A nanobody against a GFA family protein

The binder covers a surface of strands and loops, where aliphatic and aromatic side chains lie among charged ones and exposed backbone. The target is a GFA family protein from Actinomycetota, possibly a single domain of it.

Target sequence: MAAREASCHCGQLRLEVAGDPFVVSMCHCLACKRRIGSAFGMQAAFTPDQVQIVGSFSDYLRVSDEADRKEHVFHFCPDCGSQVFYTEPDEPDLVVVSVGAFADSSFLPPTESGYDSRRHPWLAVPATIERHDGQ

Starting nanobody: QVQLVESGGRLVQTGGSLRLSCAASGDTSRIYSIGWFRQAPGKEREFVAAIFWSEGLTYYADSVAGRFTISRDNAKNTVALQMNSLKPEDTAIYYCAASYSARRRDEFDYWGQGTQVTVSS

Numbering runs sequentially along each chain, not by an antibody scheme. All structures and outcomes are computed predictions, and none is confirmed by experiment. Each candidate edits the baseline, the best design so far.

1. E55L and R105F come together. In CDR2, Glu55 touches target Pro92; in CDR3, Arg105 contacts target Phe57 and forms a salt bridge with Asp59. Predicted binding is greatly enhanced, and both edits enter the baseline. Leu55 reaches target Pro48 and Thr87 as well as Pro92, while Phe105 lies against target Ser56 and Phe57, pairing backbones with the latter. Binder Ala102 and the Arg103 backbone now engage target Asp59. Better nonpolar packing may be responsible, but neither edit can be credited alone.

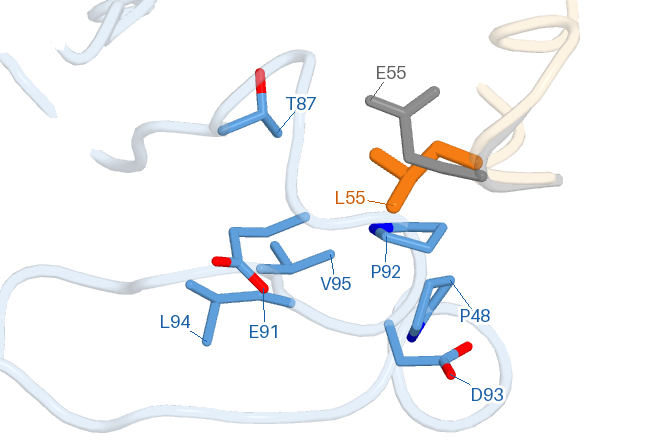
E55L near target Pro48, Thr87 and Pro92, with the old side chain gray, the new one orange and target residues blue. Only one of the repeated predictions is pictured each time, with dashes for its possible hydrogen bonds; some don't hold up in repeat predictions, and the text doesn't count them.

2. Y32N changes a CDR1 tyrosine that only grazes target Asp59, Val73, His75 and Thr87. In silico, this looks like a major downgrade, so Tyr32 stays. Asn32 finds no stable partner, binder Ala102 and Arg103 release target Asp59, and Phe105 leaves target Ser56. The ring may help position CDR3.

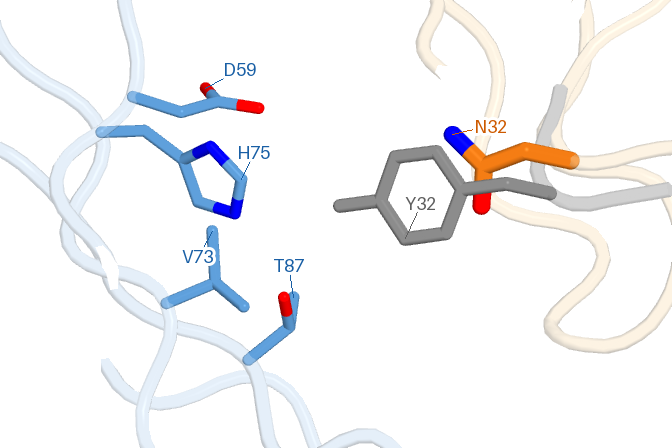
Y32N near target Asp59, Val73, His75 and Thr87.

3. T58K alters a CDR2 residue whose backbone hydrogen-bonds to that of target Ile53. With it installed, the nanobody is predicted to be a superior binder, and Lys58 joins the baseline. The same bond persists and no new contact appears, so the contacts leave the gain unexplained.

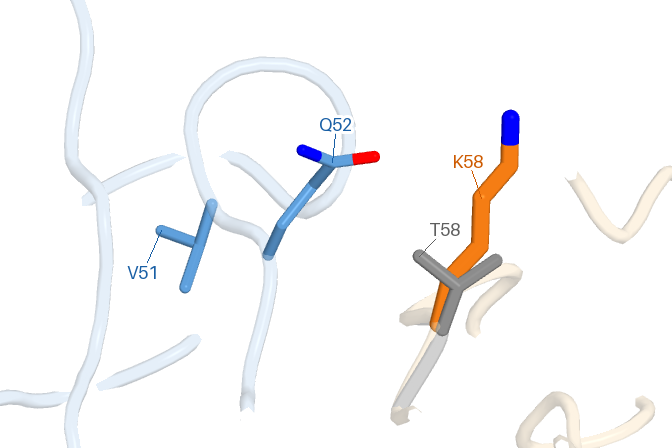
T58K near target Val51 and Gln52.

4. Y59W enlarges a CDR2 ring resting on target Ile53 and Phe57. The prediction places it below the baseline, and it is dropped. Trp59 keeps both partners and hydrogen-bonds to the target Gly55 backbone, but binder Leu57 loses target Phe85, and Ala102 and Arg103 lose target Asp59. The larger ring may shift how the binder sits.

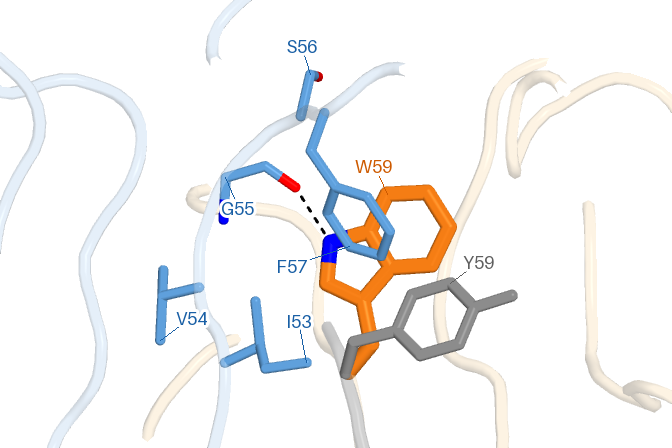
Y59W beside target Ile53, Gly55 and Phe57.

5. Y59T puts a small polar residue in place of that ring on target Ile53 and Phe57. Judged against the baseline, the modelled hold is far looser, so Tyr59 remains. Thr59 reaches only target Ile53. The neighboring contacts lost with tryptophan vanish again, although the Phe105 backbone gains a hydrogen bond to target Asp59. Tyrosine seems the right size for this spot.

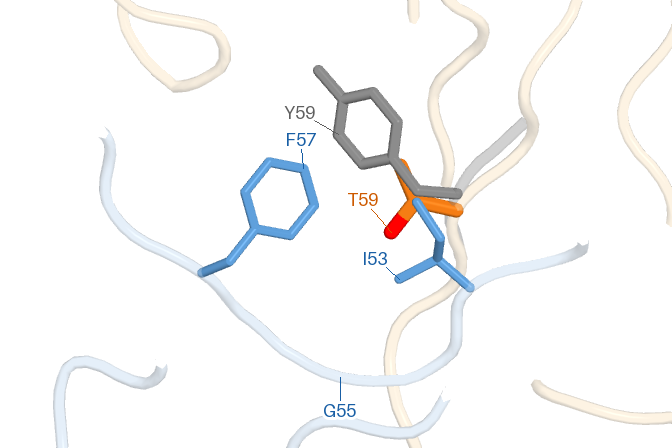
Y59T beside target Ile53, Gly55 and Phe57.

6. S33R lengthens a CDR1 residue that has no consistent target contact. Predicted binding is enhanced, and Arg33 is carried forward. It lies against target Phe57 and forms a salt bridge with Asp59. Its flat, charged guanidinium group plausibly suits an aromatic ring and a carboxylate side by side.

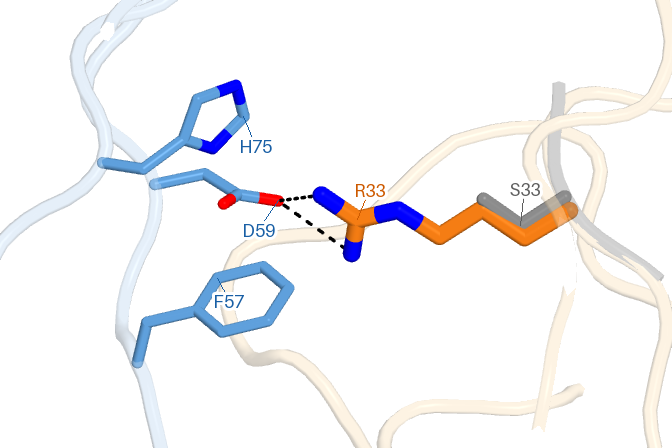
S33R near target Phe57, Asp59 and His75.

7. L55A and F105Y alter the leucine on target Pro48, Thr87 and Pro92 and the ring on target Ser56 and Phe57. Checked in silico, the pair looks like a wash, and the baseline stands. Ala55 retains only Pro92, and binder Leu57 loses target Phe85, while Tyr105 keeps its contacts and adds a hydrogen bond to target Ser56. A loss and a gain may cancel, or both may matter little.

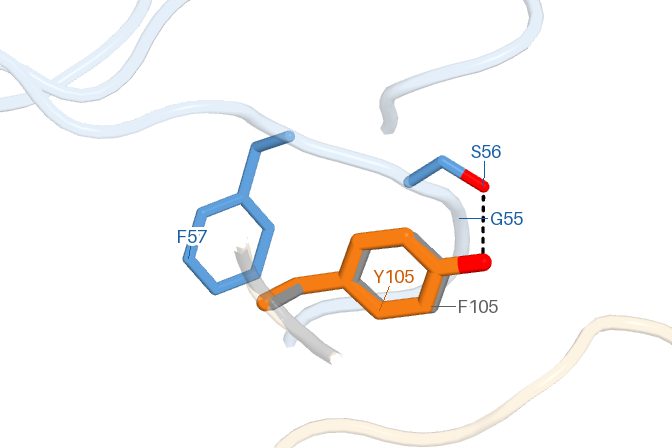
F105Y beside target Gly55, Ser56 and Phe57.

8. Y59L and R103T replace the tyrosine on target Ile53 and Phe57 and a CDR3 arginine that pairs backbones with target Asp59. The result is predicted to be a far inferior binder and is set aside. Leu59 and Thr103 keep those same partners, so the contacts offer no explanation. Losing the ring could matter, but the edits cannot be separated.

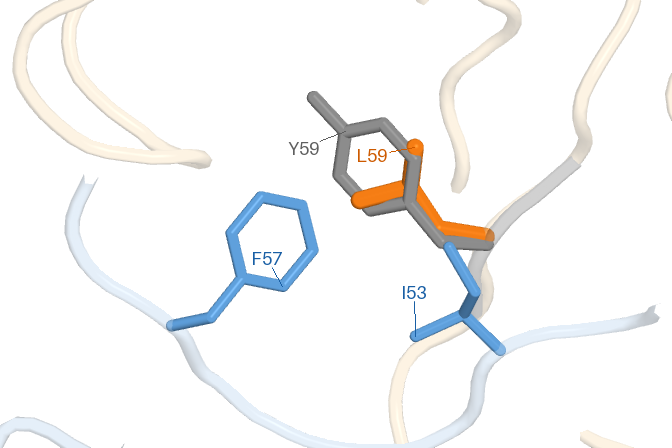
Y59L beside target Ile53 and Phe57.

9. F105L removes the ring that meets target Ser56 and Phe57. It falls far below the baseline in predicted binding, and Phe105 is retained. Leu105 sits instead against target Asp59, Tyr60 and Leu61, without the backbone bond to Phe57. Hydrophobicity alone seems insufficient to anchor CDR3 here.

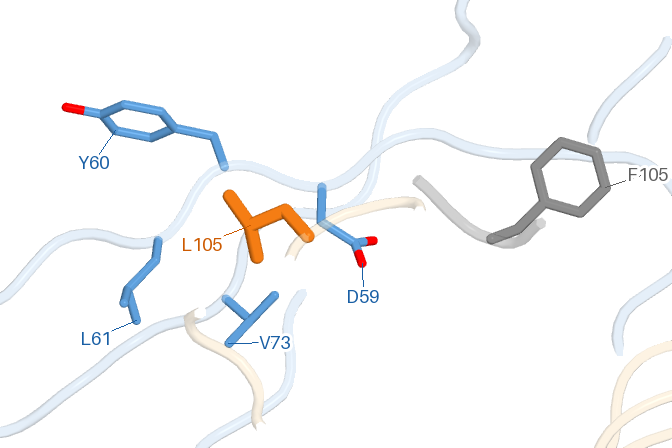
F105L near target Asp59, Tyr60 and Leu61, with the old binder overlaid on the new pose.

10. R33K keeps the charge of the residue spanning target Phe57 and Asp59. The predicted hold is much looser, so Arg33 stays. Lys33 preserves the salt bridge but loses the target ring, suggesting that arginine's shape matters beyond its charge.

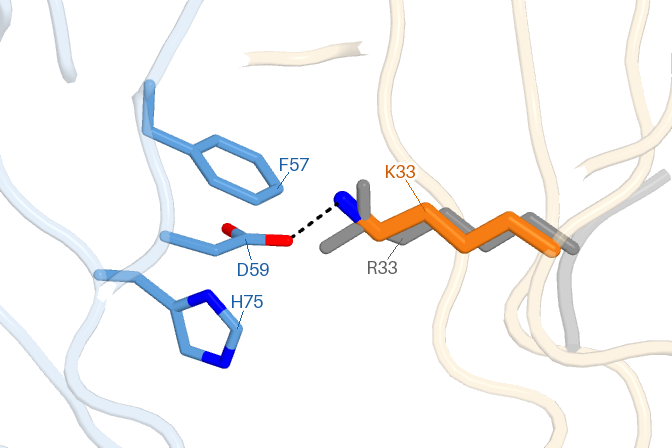
R33K near target Phe57, Asp59 and His75.

11. G56W and L57M change adjacent CDR2 residues. Gly56 just brushes target Pro48, while Leu57 nestles among target Val51, Ile53, Phe85 and Val95. Predicted binding is sharply diminished, and neither edit is kept. The complex cannot be modelled reliably, so the new contacts are unknown. Tryptophan might crowd the loop, or methionine might fit the hydrophobic patch poorly.

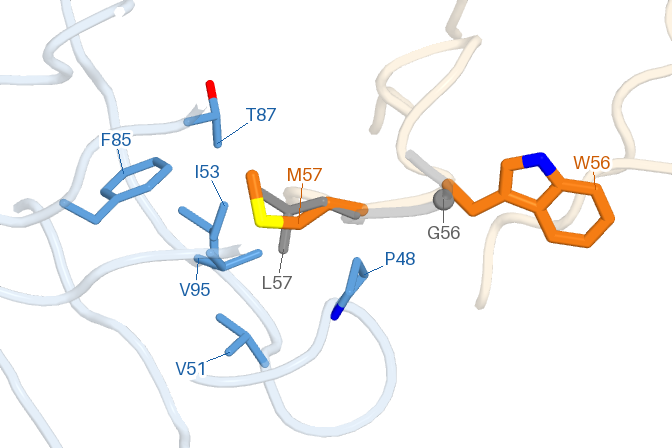
G56W and L57M with target Pro48, Val51, Ile53, Phe85 and Val95.

12. R103L and F105W alter the CDR3 residues that pair backbones with target Asp59 and Phe57, respectively. Computationally, this looks like a large downgrade, and the baseline is unchanged. Trp105 retains phenylalanine's contacts, but Leu103 loses its backbone bond and only skims target Asp59. That loss may contribute, though either edit could be responsible.

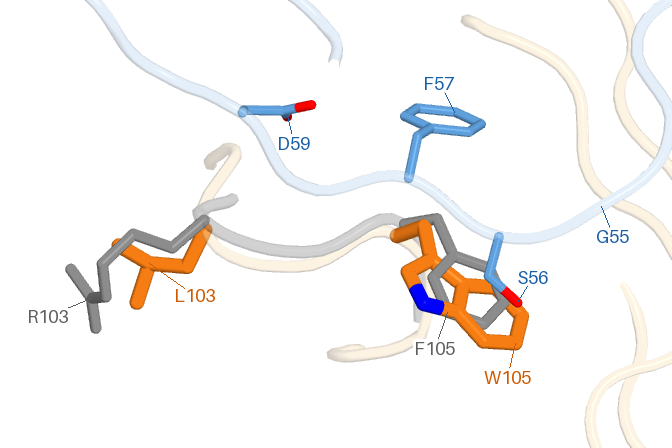
R103L and F105W near target Ser56, Phe57 and Asp59.

13. R33H puts a shorter, mostly neutral ring in place of the arginine on target Phe57 and Asp59. The nanobody is expected to be an inferior binder, so the edit is discarded. His33 hydrogen-bonds to target Asp59 but misses Phe57. Binder Tyr32 gains target Val73, Thr87 and Pro89, while Phe105 loses target Ser56 and Phe57. The new contacts apparently do not repay those lost.

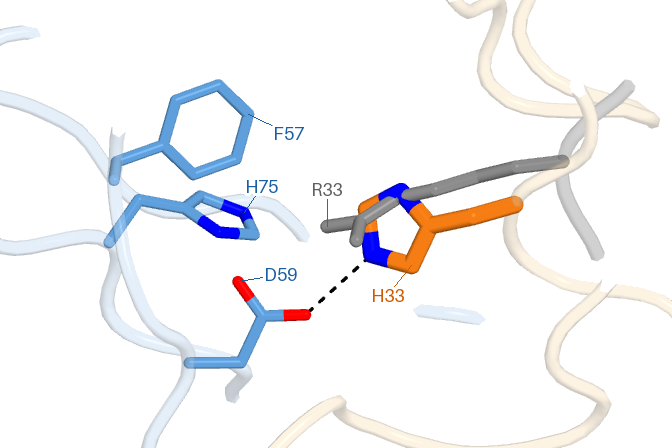
R33H near target Phe57, Asp59 and His75.

14. K58L removes the charge from the residue pairing backbones with target Ile53. The prediction puts it about level with the baseline, which keeps Lys58. The backbone bond survives. Lysine's earlier gain therefore probably owes little to charge; both residues lack threonine's beta branch, though that explanation is tentative.

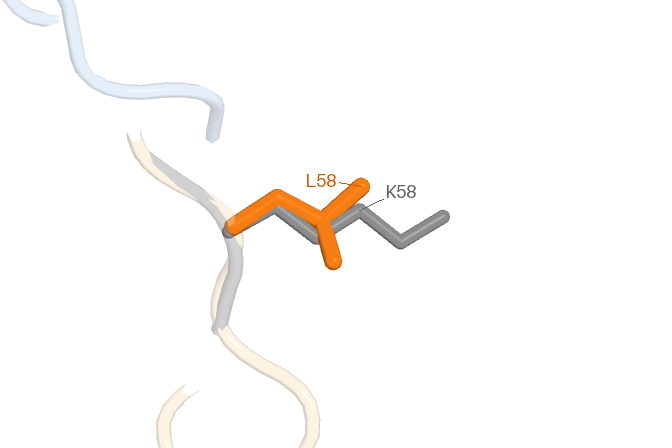
K58L, with no target residue near enough to draw.

15. R104I changes a CDR3 arginine in glancing contact with target Phe57, Ser58, Asp59 and Pro78. The modelled hold is far looser, and the edit is not adopted. Ile104 merely brushes target Asp59 and Tyr60, and binder Phe105 loses target Ser56 and Phe57, backbone bond included. Arg104 may support the loop shape that presents its neighbor.

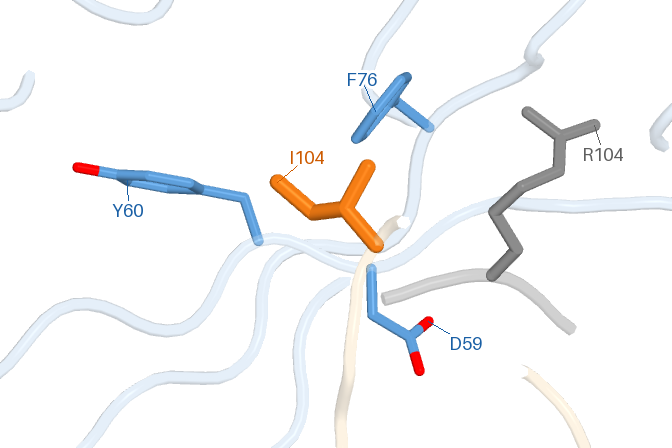
R104I near target Asp59, Tyr60 and Phe76, with the old binder overlaid on the new pose.

The best design is candidate 6, carrying S33R, E55L, T58K and R105F. Its interface is confidently modelled, and its predicted binding is far better than the starting nanobody's.

Final sequence: QVQLVESGGRLVQTGGSLRLSCAASGDTSRIYRIGWFRQAPGKEREFVAAIFWSLGLKYYADSVAGRFTISRDNAKNTVALQMNSLKPEDTAIYYCAASYSARRFDEFDYWGQGTQVTVSS

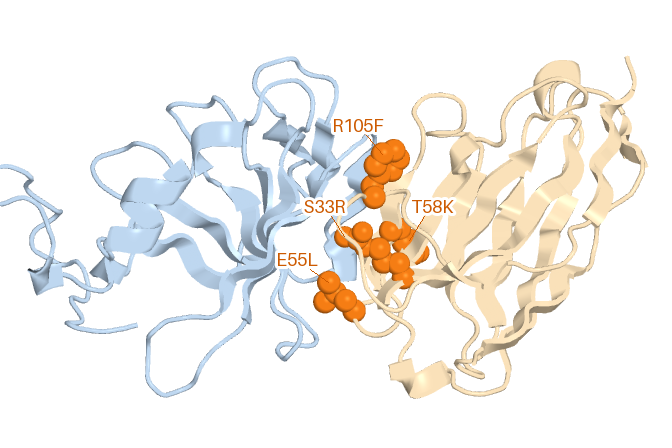
The final complex, with the target pale blue, the binder pale orange and side chains changed from the start as orange spheres.

The predictions favor a binder that surrounds target Phe57, using Phe52, Tyr59, Arg33 and a six-membered aromatic ring at 105, with Arg33 also pairing with target Asp59. Binder Leu57 covers the hydrophobic patch around target Ile53, and Leu55 reaches target Pro48 and Pro92, although Ala55 is tolerated alongside Tyr105. Backbone bonds from binder residues 58, 60, 103 and 105 secure the target stretch from Ile53 to Asp59, and position 58 accepts lysine or leucine. Framework Asp62 pairs with target Arg14, a contact no edit tests.

They disfavor resizing binder Tyr59, replacing Arg33 with lysine or histidine, and putting leucine at 105. The paired edits at 56 and 57, and both pairs that remove Arg103, also fare poorly. Finally, they favor keeping binder Tyr32 and Arg104, which scarcely touch the target but appear to hold other contacts in place.